Reading a nanobody interface on an archaeal Roadblock/LAMTOR2 domain protein

The starting design is a nanobody that lays its CDR3 along an edge strand of the target, an archaeal Roadblock/LAMTOR2 domain protein, while its framework and other loops cover a neighboring helix.

Target: MRTNQGKLVVNVAEKDILLKRFVGDFRKISGVEGCVITSSDGAILASDVSGNVNEEELGAITVFSAGIGSQLDSELKLGKLEKIVVEGPDYKIISIQSGPVFVGLSTAANVSVDMISSEVQDIASKLKEVV

Starting nanobody: QVQLVESGGGLVQPGGSLRLSCAASGFTFSDAIMSWVRQAPGEGFEWVSSITQSGTIFDGDSAKGRFTTSRDDAKNTLYLQMSNLQPEDTGVYYCATFRFLPPGTYRISWGQGTQVTVSS

Backbone model:
Amino acid sequence: MRTNQGKLVVNVAEKDILLKRFVGDFRKISGVEGCVITSSDGAILASDVSGNVNEEELGAITVFSAGIGSQLDSELKLGKLEKIVVEGPDYKIISIQSGPVFVGLSTAANVSVDMISSEVQDIASKLKEVV
Amino acid sequence: QVQLVESGGGLVQPGGSLRLSCAASGFTFSDAIMSWVRQAPGEGFEWVSSITQSGTIFDGDSAKGRFTTSRDDAKNTLYLQMSNLQPEDTGVYYCATFRFLPPGTYRISWGQGTQVTVSS
């Protein structure tokens, strides 16, 4: 689909291919064991997970944490929300909004989010430009 | 290590009441925003309520008028008093901590949950 406003338009099939590339790029980050990209209502648009990562569970936690973060930021004015880190005993999940979509990344518990944050943000910024 | 242990769930009839508790350890409880979250069978997660360090409460739509969130910082315990329970309130209820780490990072830890079942 093209727009009359001169913006880059990506049809549905091309968007699917781009999203698959982006989950692959996130998955290449050292320590990332799974990646999903979801719509705001929780539909998984693309995924790339290792065999021990359940993509439906990752997607659900991604959308849930983004929803809570948005609600708390709106009501409490906590500052500009950029990412959410869910910390479990055996894992971490990083949830990031990129325009209309949400990115969920799964890592092992011992992975430093700060150490990969720059790489994660770089890819998320590029994703935001095409969605 | 952050530990959050929920208790107080069970089977109740429609219109009934339950009080949930969450025992917390491994962090400075008085510095955390505490929240209740639930998940109905086969559904996604739903925010129920949050309570700030100063005791300010923010309720989700499903909780307004029926549920009361409180905290006891001396006991490191979060509470949810639920009243007028209906079948759609059935689910697993989780306690969560929320810590905002500027710039722009939110850290969440959560427990294993307690089951609430509302049925006749």

Numbering runs sequentially along each chain. Binder G104, Y106 and I108 form backbone hydrogen bonds along target E82 to E87, and binder V37, F45, W47 and W110 cover the helical face around target I61, F64 and I68. All structures and outcomes here are computed, not measured.

Each variant is built on, and compared with, the best design so far. Replacements are always in the binder and come in pairs, so they share the outcome.

1. Q: If we introduce Y106L and R107K, should we expect improvement? A: Yes, binding is predicted to improve. In CDR3, leucine gives up tyrosine's contacts with target G69 and L78 but keeps L81, I84 and the backbone bonds. K107 retains the salt bridge to target E87 and also rests against it. A smaller, nonpolar side chain may suit the greasy pocket at 106. Both replacements are kept.

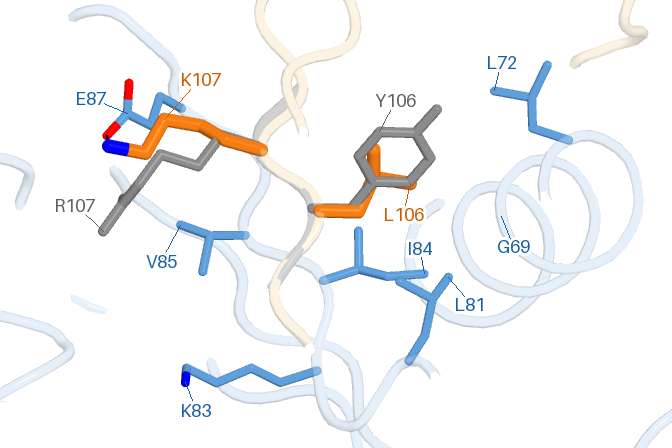
Y106L and R107K near target L81, I84 and E87, with old side chains gray, new ones orange and target residues blue. Here and below, any dashes link polar atoms that lie close in one sampled model; the text goes by what most predictions agree on, which may be fewer bonds.

2. Q: Do R99Y and T105V leave binding intact? A: Yes, predicted binding is essentially untouched. Tyrosine loses the CDR3 salt bridge to target E87, and valine, lacking a hydroxyl, touches target K83 without hydrogen bonding. These polar links seem dispensable, perhaps because K107 still pairs with E87. Neither replacement is kept.

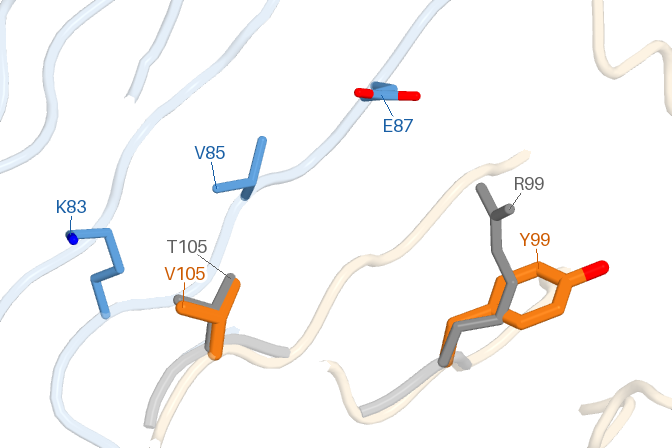
T105V and R99Y with target K83, V85 and E87.

3. Q: Do S50R and L101Y hurt binding? A: No, they are predicted to help. In CDR2, serine only grazes target L72, whereas arginine lies against it and forms a salt bridge with E75. Binder W47 and L106 also gain L72, though F58 loses target L76. Position 101 makes no lasting contact either way, so arginine is the likelier contributor. Both are carried forward.

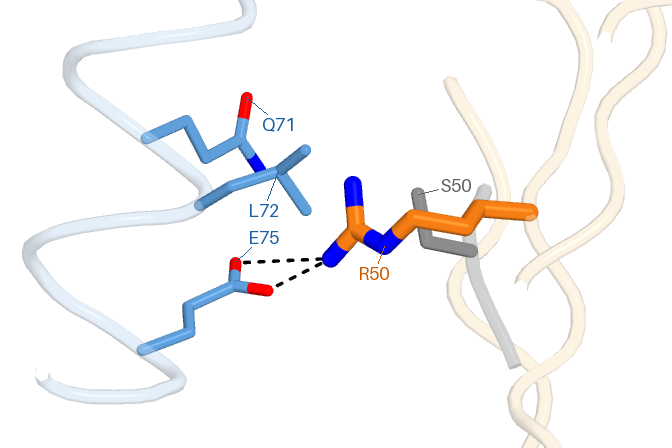
S50R beside target Q71, L72 and E75.

4. Q: Do R50K and S109N reduce the hold on the target? A: Yes, the modelled hold weakens. Lysine keeps target L72 and E75, and asparagine keeps the hydrogen bond to E87, so the direct contacts do not explain it. Elsewhere, binder R99 loses its salt bridge and I108 loses target I68. The pair is dropped.

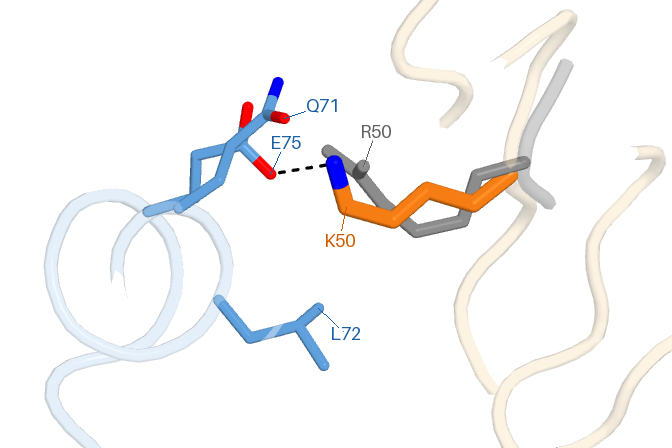
R50K beside target Q71, L72 and E75.

5. Q: True or false: the G104R, L106V variant binds less tightly than the best design so far. A: True, far less tightly by prediction. R104 gains a salt bridge to target E82 but loses glycine's backbone bond to K83, and the shorter valine no longer reaches target L72. The new charge pair apparently cannot offset poorer strand pairing and pocket filling. Neither stays.

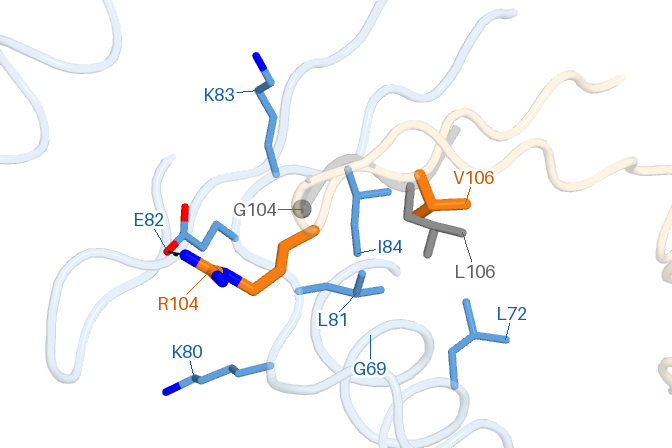
L106V and G104R among target L72, L81, E82, K83 and I84.

6. Q: If we introduce F58V and K107R, should we expect improvement? A: Yes, an improvement is expected. F58 in CDR2 only brushes target E75, and valine makes no lasting contact. The restored R107 bridges to target E87, as lysine did. Binder F100 trades target L81 for L72 and L76, so the gain may be indirect. Both are adopted.

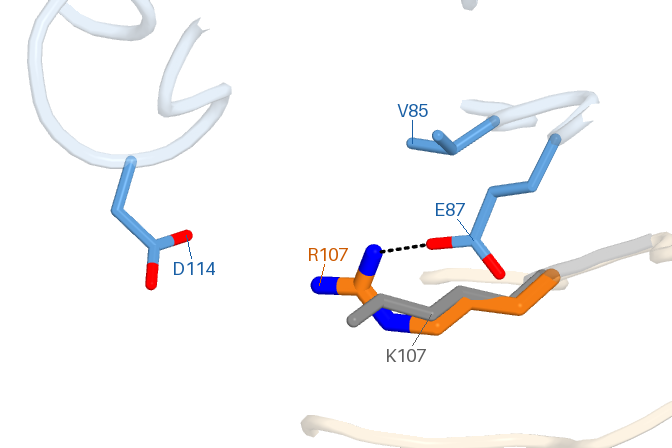
K107R near target V85, E87 and D114.

7. Q: Do F100V and S109T leave binding intact? A: Yes, predicted binding is about the same. Valine gives up the ring's contacts with target L72 and L76 and only skims L78, while threonine preserves the hydrogen bond to E87. Binder I33 picks up L76, possibly compensating. The best design so far stands.

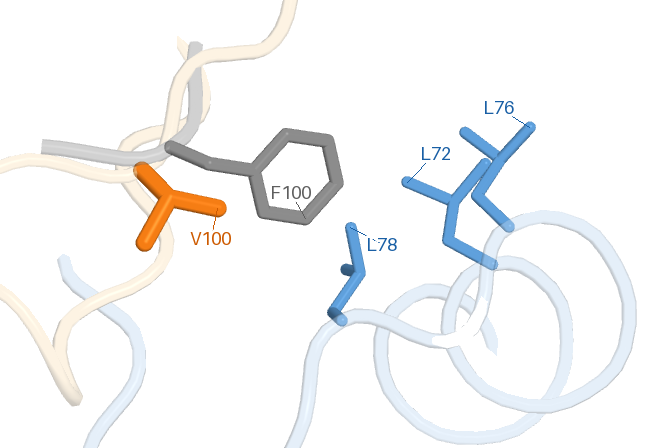
F100V facing target L72, L76 and L78.

8. Q: Do I33V and L106I hurt binding? A: Yes, badly, in the prediction. Shortening I33 in CDR1 removes only a faint touch on target L76. Isoleucine at 106 trades target L72 and I84 for G69 and L78, and binder I108 loses target I68. Branching next to the backbone may fit this pocket poorly. Both are discarded.

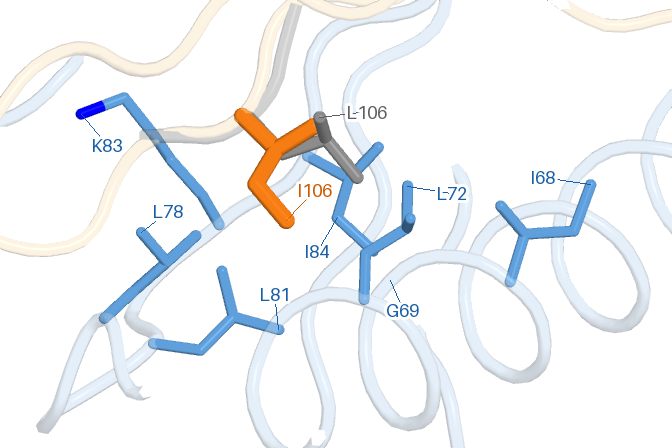
L106I among target G69, L72, L78, L81 and I84.

9. Q: Do L106W and I108L reduce the hold on the target? A: Yes, a weaker hold is predicted. Tryptophan reaches target L76 and L78 but loses L81, and binder W47 and F100 come off target L72, suggesting crowding. L108 keeps its backbone bonds and target V86 but loses S65, I68 and I84. Neither is retained.

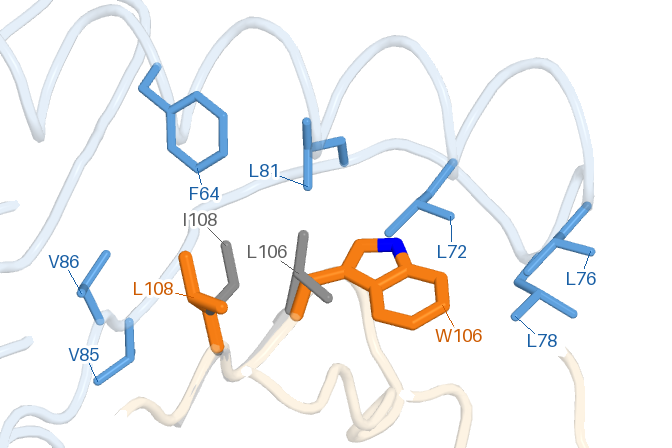
L106W and I108L with target L72, L76, L78, L81 and V86.

10. Q: True or false: the F98W, I108A variant binds less tightly than the best design so far. A: True, and the predicted drop is large. In CDR3, tryptophan touches target I68 and L72 just as phenylalanine does. Alanine loses target S65, I68 and I84, probably leaving a gap between helix and strand. The pair is set aside.

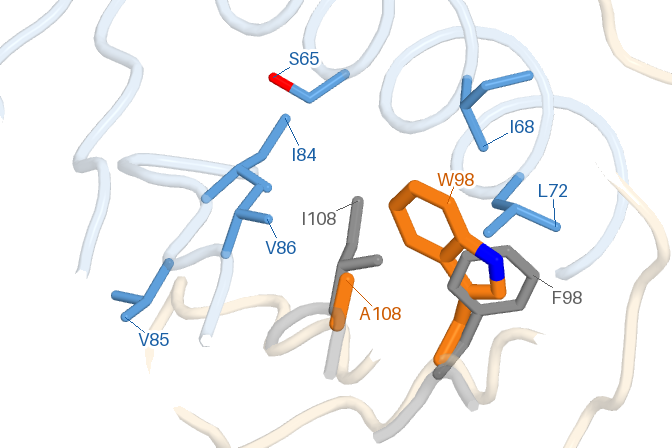
I108A and F98W with target S65, I68, L72, I84 and V86.

11. Q: If we introduce R50S and L106Y, should we expect improvement? A: No, expect a steep decline. Both restore starting residues. Serine forfeits the salt bridge to target E75 and most contact with L72, while tyrosine swaps target L72 and I84 for L78. This fits the idea that R50 and L106 contributed to the earlier gains. Both of those stay.

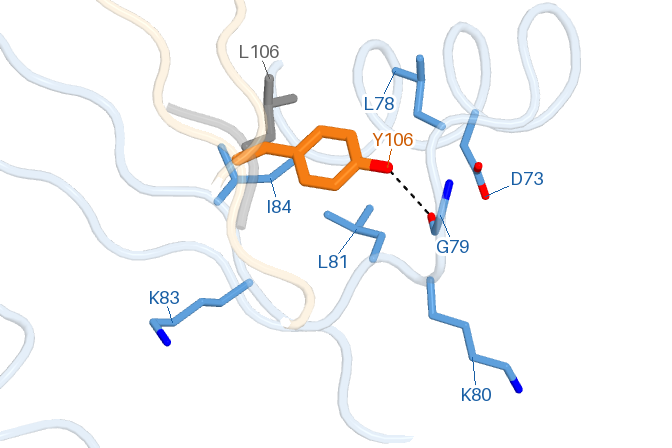
L106Y near target L78, L81 and I84.

12. Q: Do R50E and L106V leave binding intact? A: No, they impair predicted binding. Glutamate puts a negative charge near target E75, where repulsion is likely. Valine keeps its backbone bonds and target L81 but loses L72 and I84. Neither is adopted.

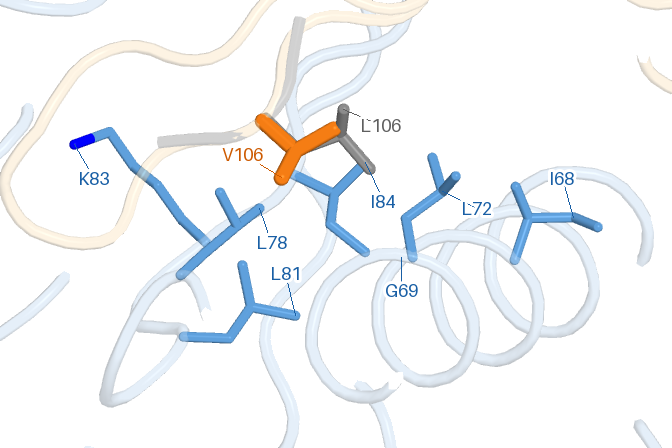
L106V among target L72, L81 and I84.

13. Q: Do R50K and S109G hurt binding? A: Yes, computed binding declines. Lysine keeps the salt bridge to target E75 but here loses L72, and glycine cannot make serine's hydrogen bond to E87. Both lysine variants at 50 fall short, hinting that charge alone is not enough, though each has a second replacement. The pair is dropped.

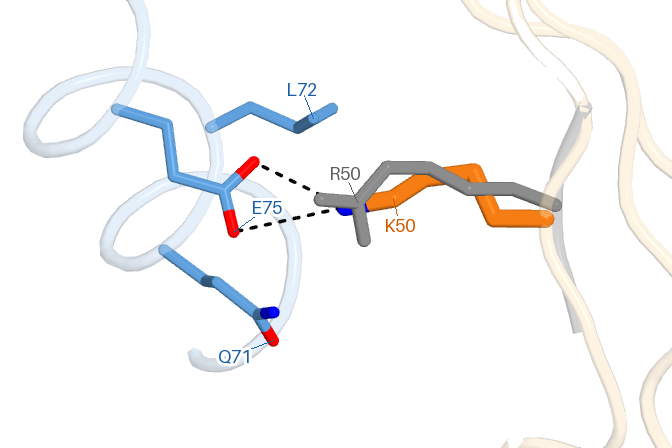
R50K with target Q71, L72 and E75.

14. Q: Do T105I and I108V reduce the hold on the target? A: Yes, the modelled hold is much weaker. I105 loses the hydrogen bond to target K83 and only skims the strand. V108, one carbon shorter than isoleucine, loses target S65, I68 and I84. Since variant 2 tolerates losing that hydrogen bond, suspicion falls more on 108. Neither is kept.

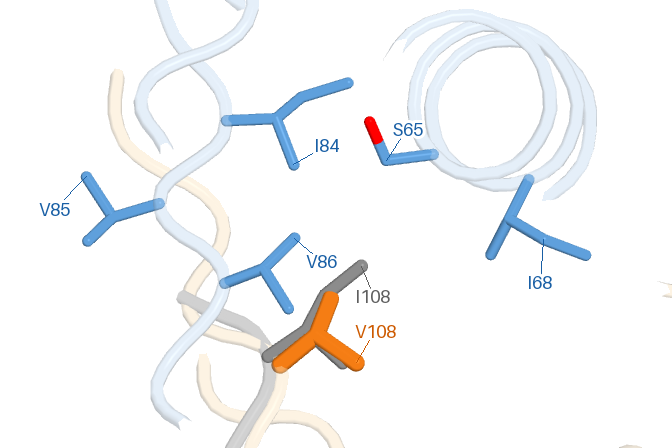
I108V among target S65, I68, I84 and V86.

15. Q: True or false: the R50S, F98L variant binds less tightly than the best design so far. A: True, much less tightly in the model. Serine again loses the salt bridge to target E75, and both new side chains merely graze L72. L98 also nearly loses target I68, so the helix is probably left poorly covered. Neither is carried forward.

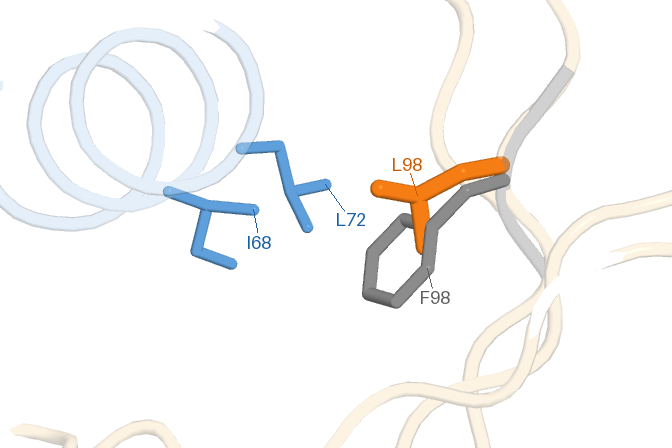
F98L facing target I68 and L72.

The overall best is variant 6, which differs from the start by S50R, F58V, L101Y and Y106L. It is predicted to bind far better than the starting design, with a confidently modelled interface.

Final nanobody: QVQLVESGGGLVQPGGSLRLSCAASGFTFSDAIMSWVRQAPGEGFEWVSRITQSGTIVDGDSAKGRFTTSRDDAKNTLYLQMSNLQPEDTGVYYCATFRFYPPGTLRISWGQGTQVTVSS

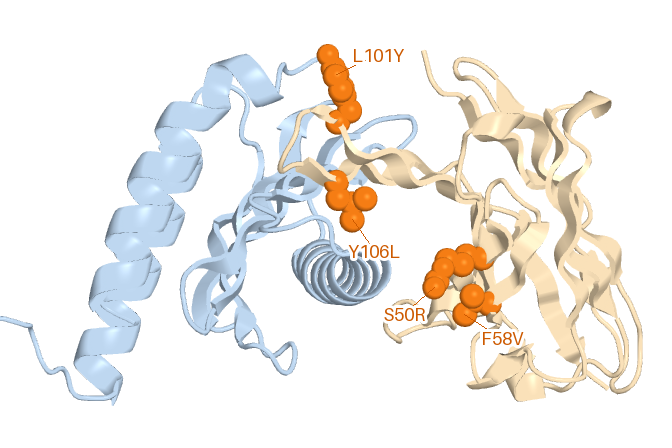
The final complex, with the target pale blue, the binder pale orange and side chains that differ from the start as orange spheres.

For this target, the predictions favor backbone pairing along its E82 to E87 strand and closely fitted hydrophobic side chains beside it. They favor binder L106 against target L72, L81 and I84, and binder I108 against target S65, I68, I84 and V86. On the helix, they favor an aromatic residue at binder 98 and arginine at 50, which both covers target L72 and pairs with E75. Binder V37, F45, W47 and W110 surround target F64, but no variant tests them.

Binder positions 99, 100 and 105 tolerate some change, while 107 pairs with target E87 as arginine or lysine, and 109 as serine or threonine. With the caution that every replacement has a partner, the predictions argue against bulky or beta-branched residues at 106, shortening or reshaping I108, serine, lysine or glutamate at 50, and giving up the backbone bond from G104 to target K83.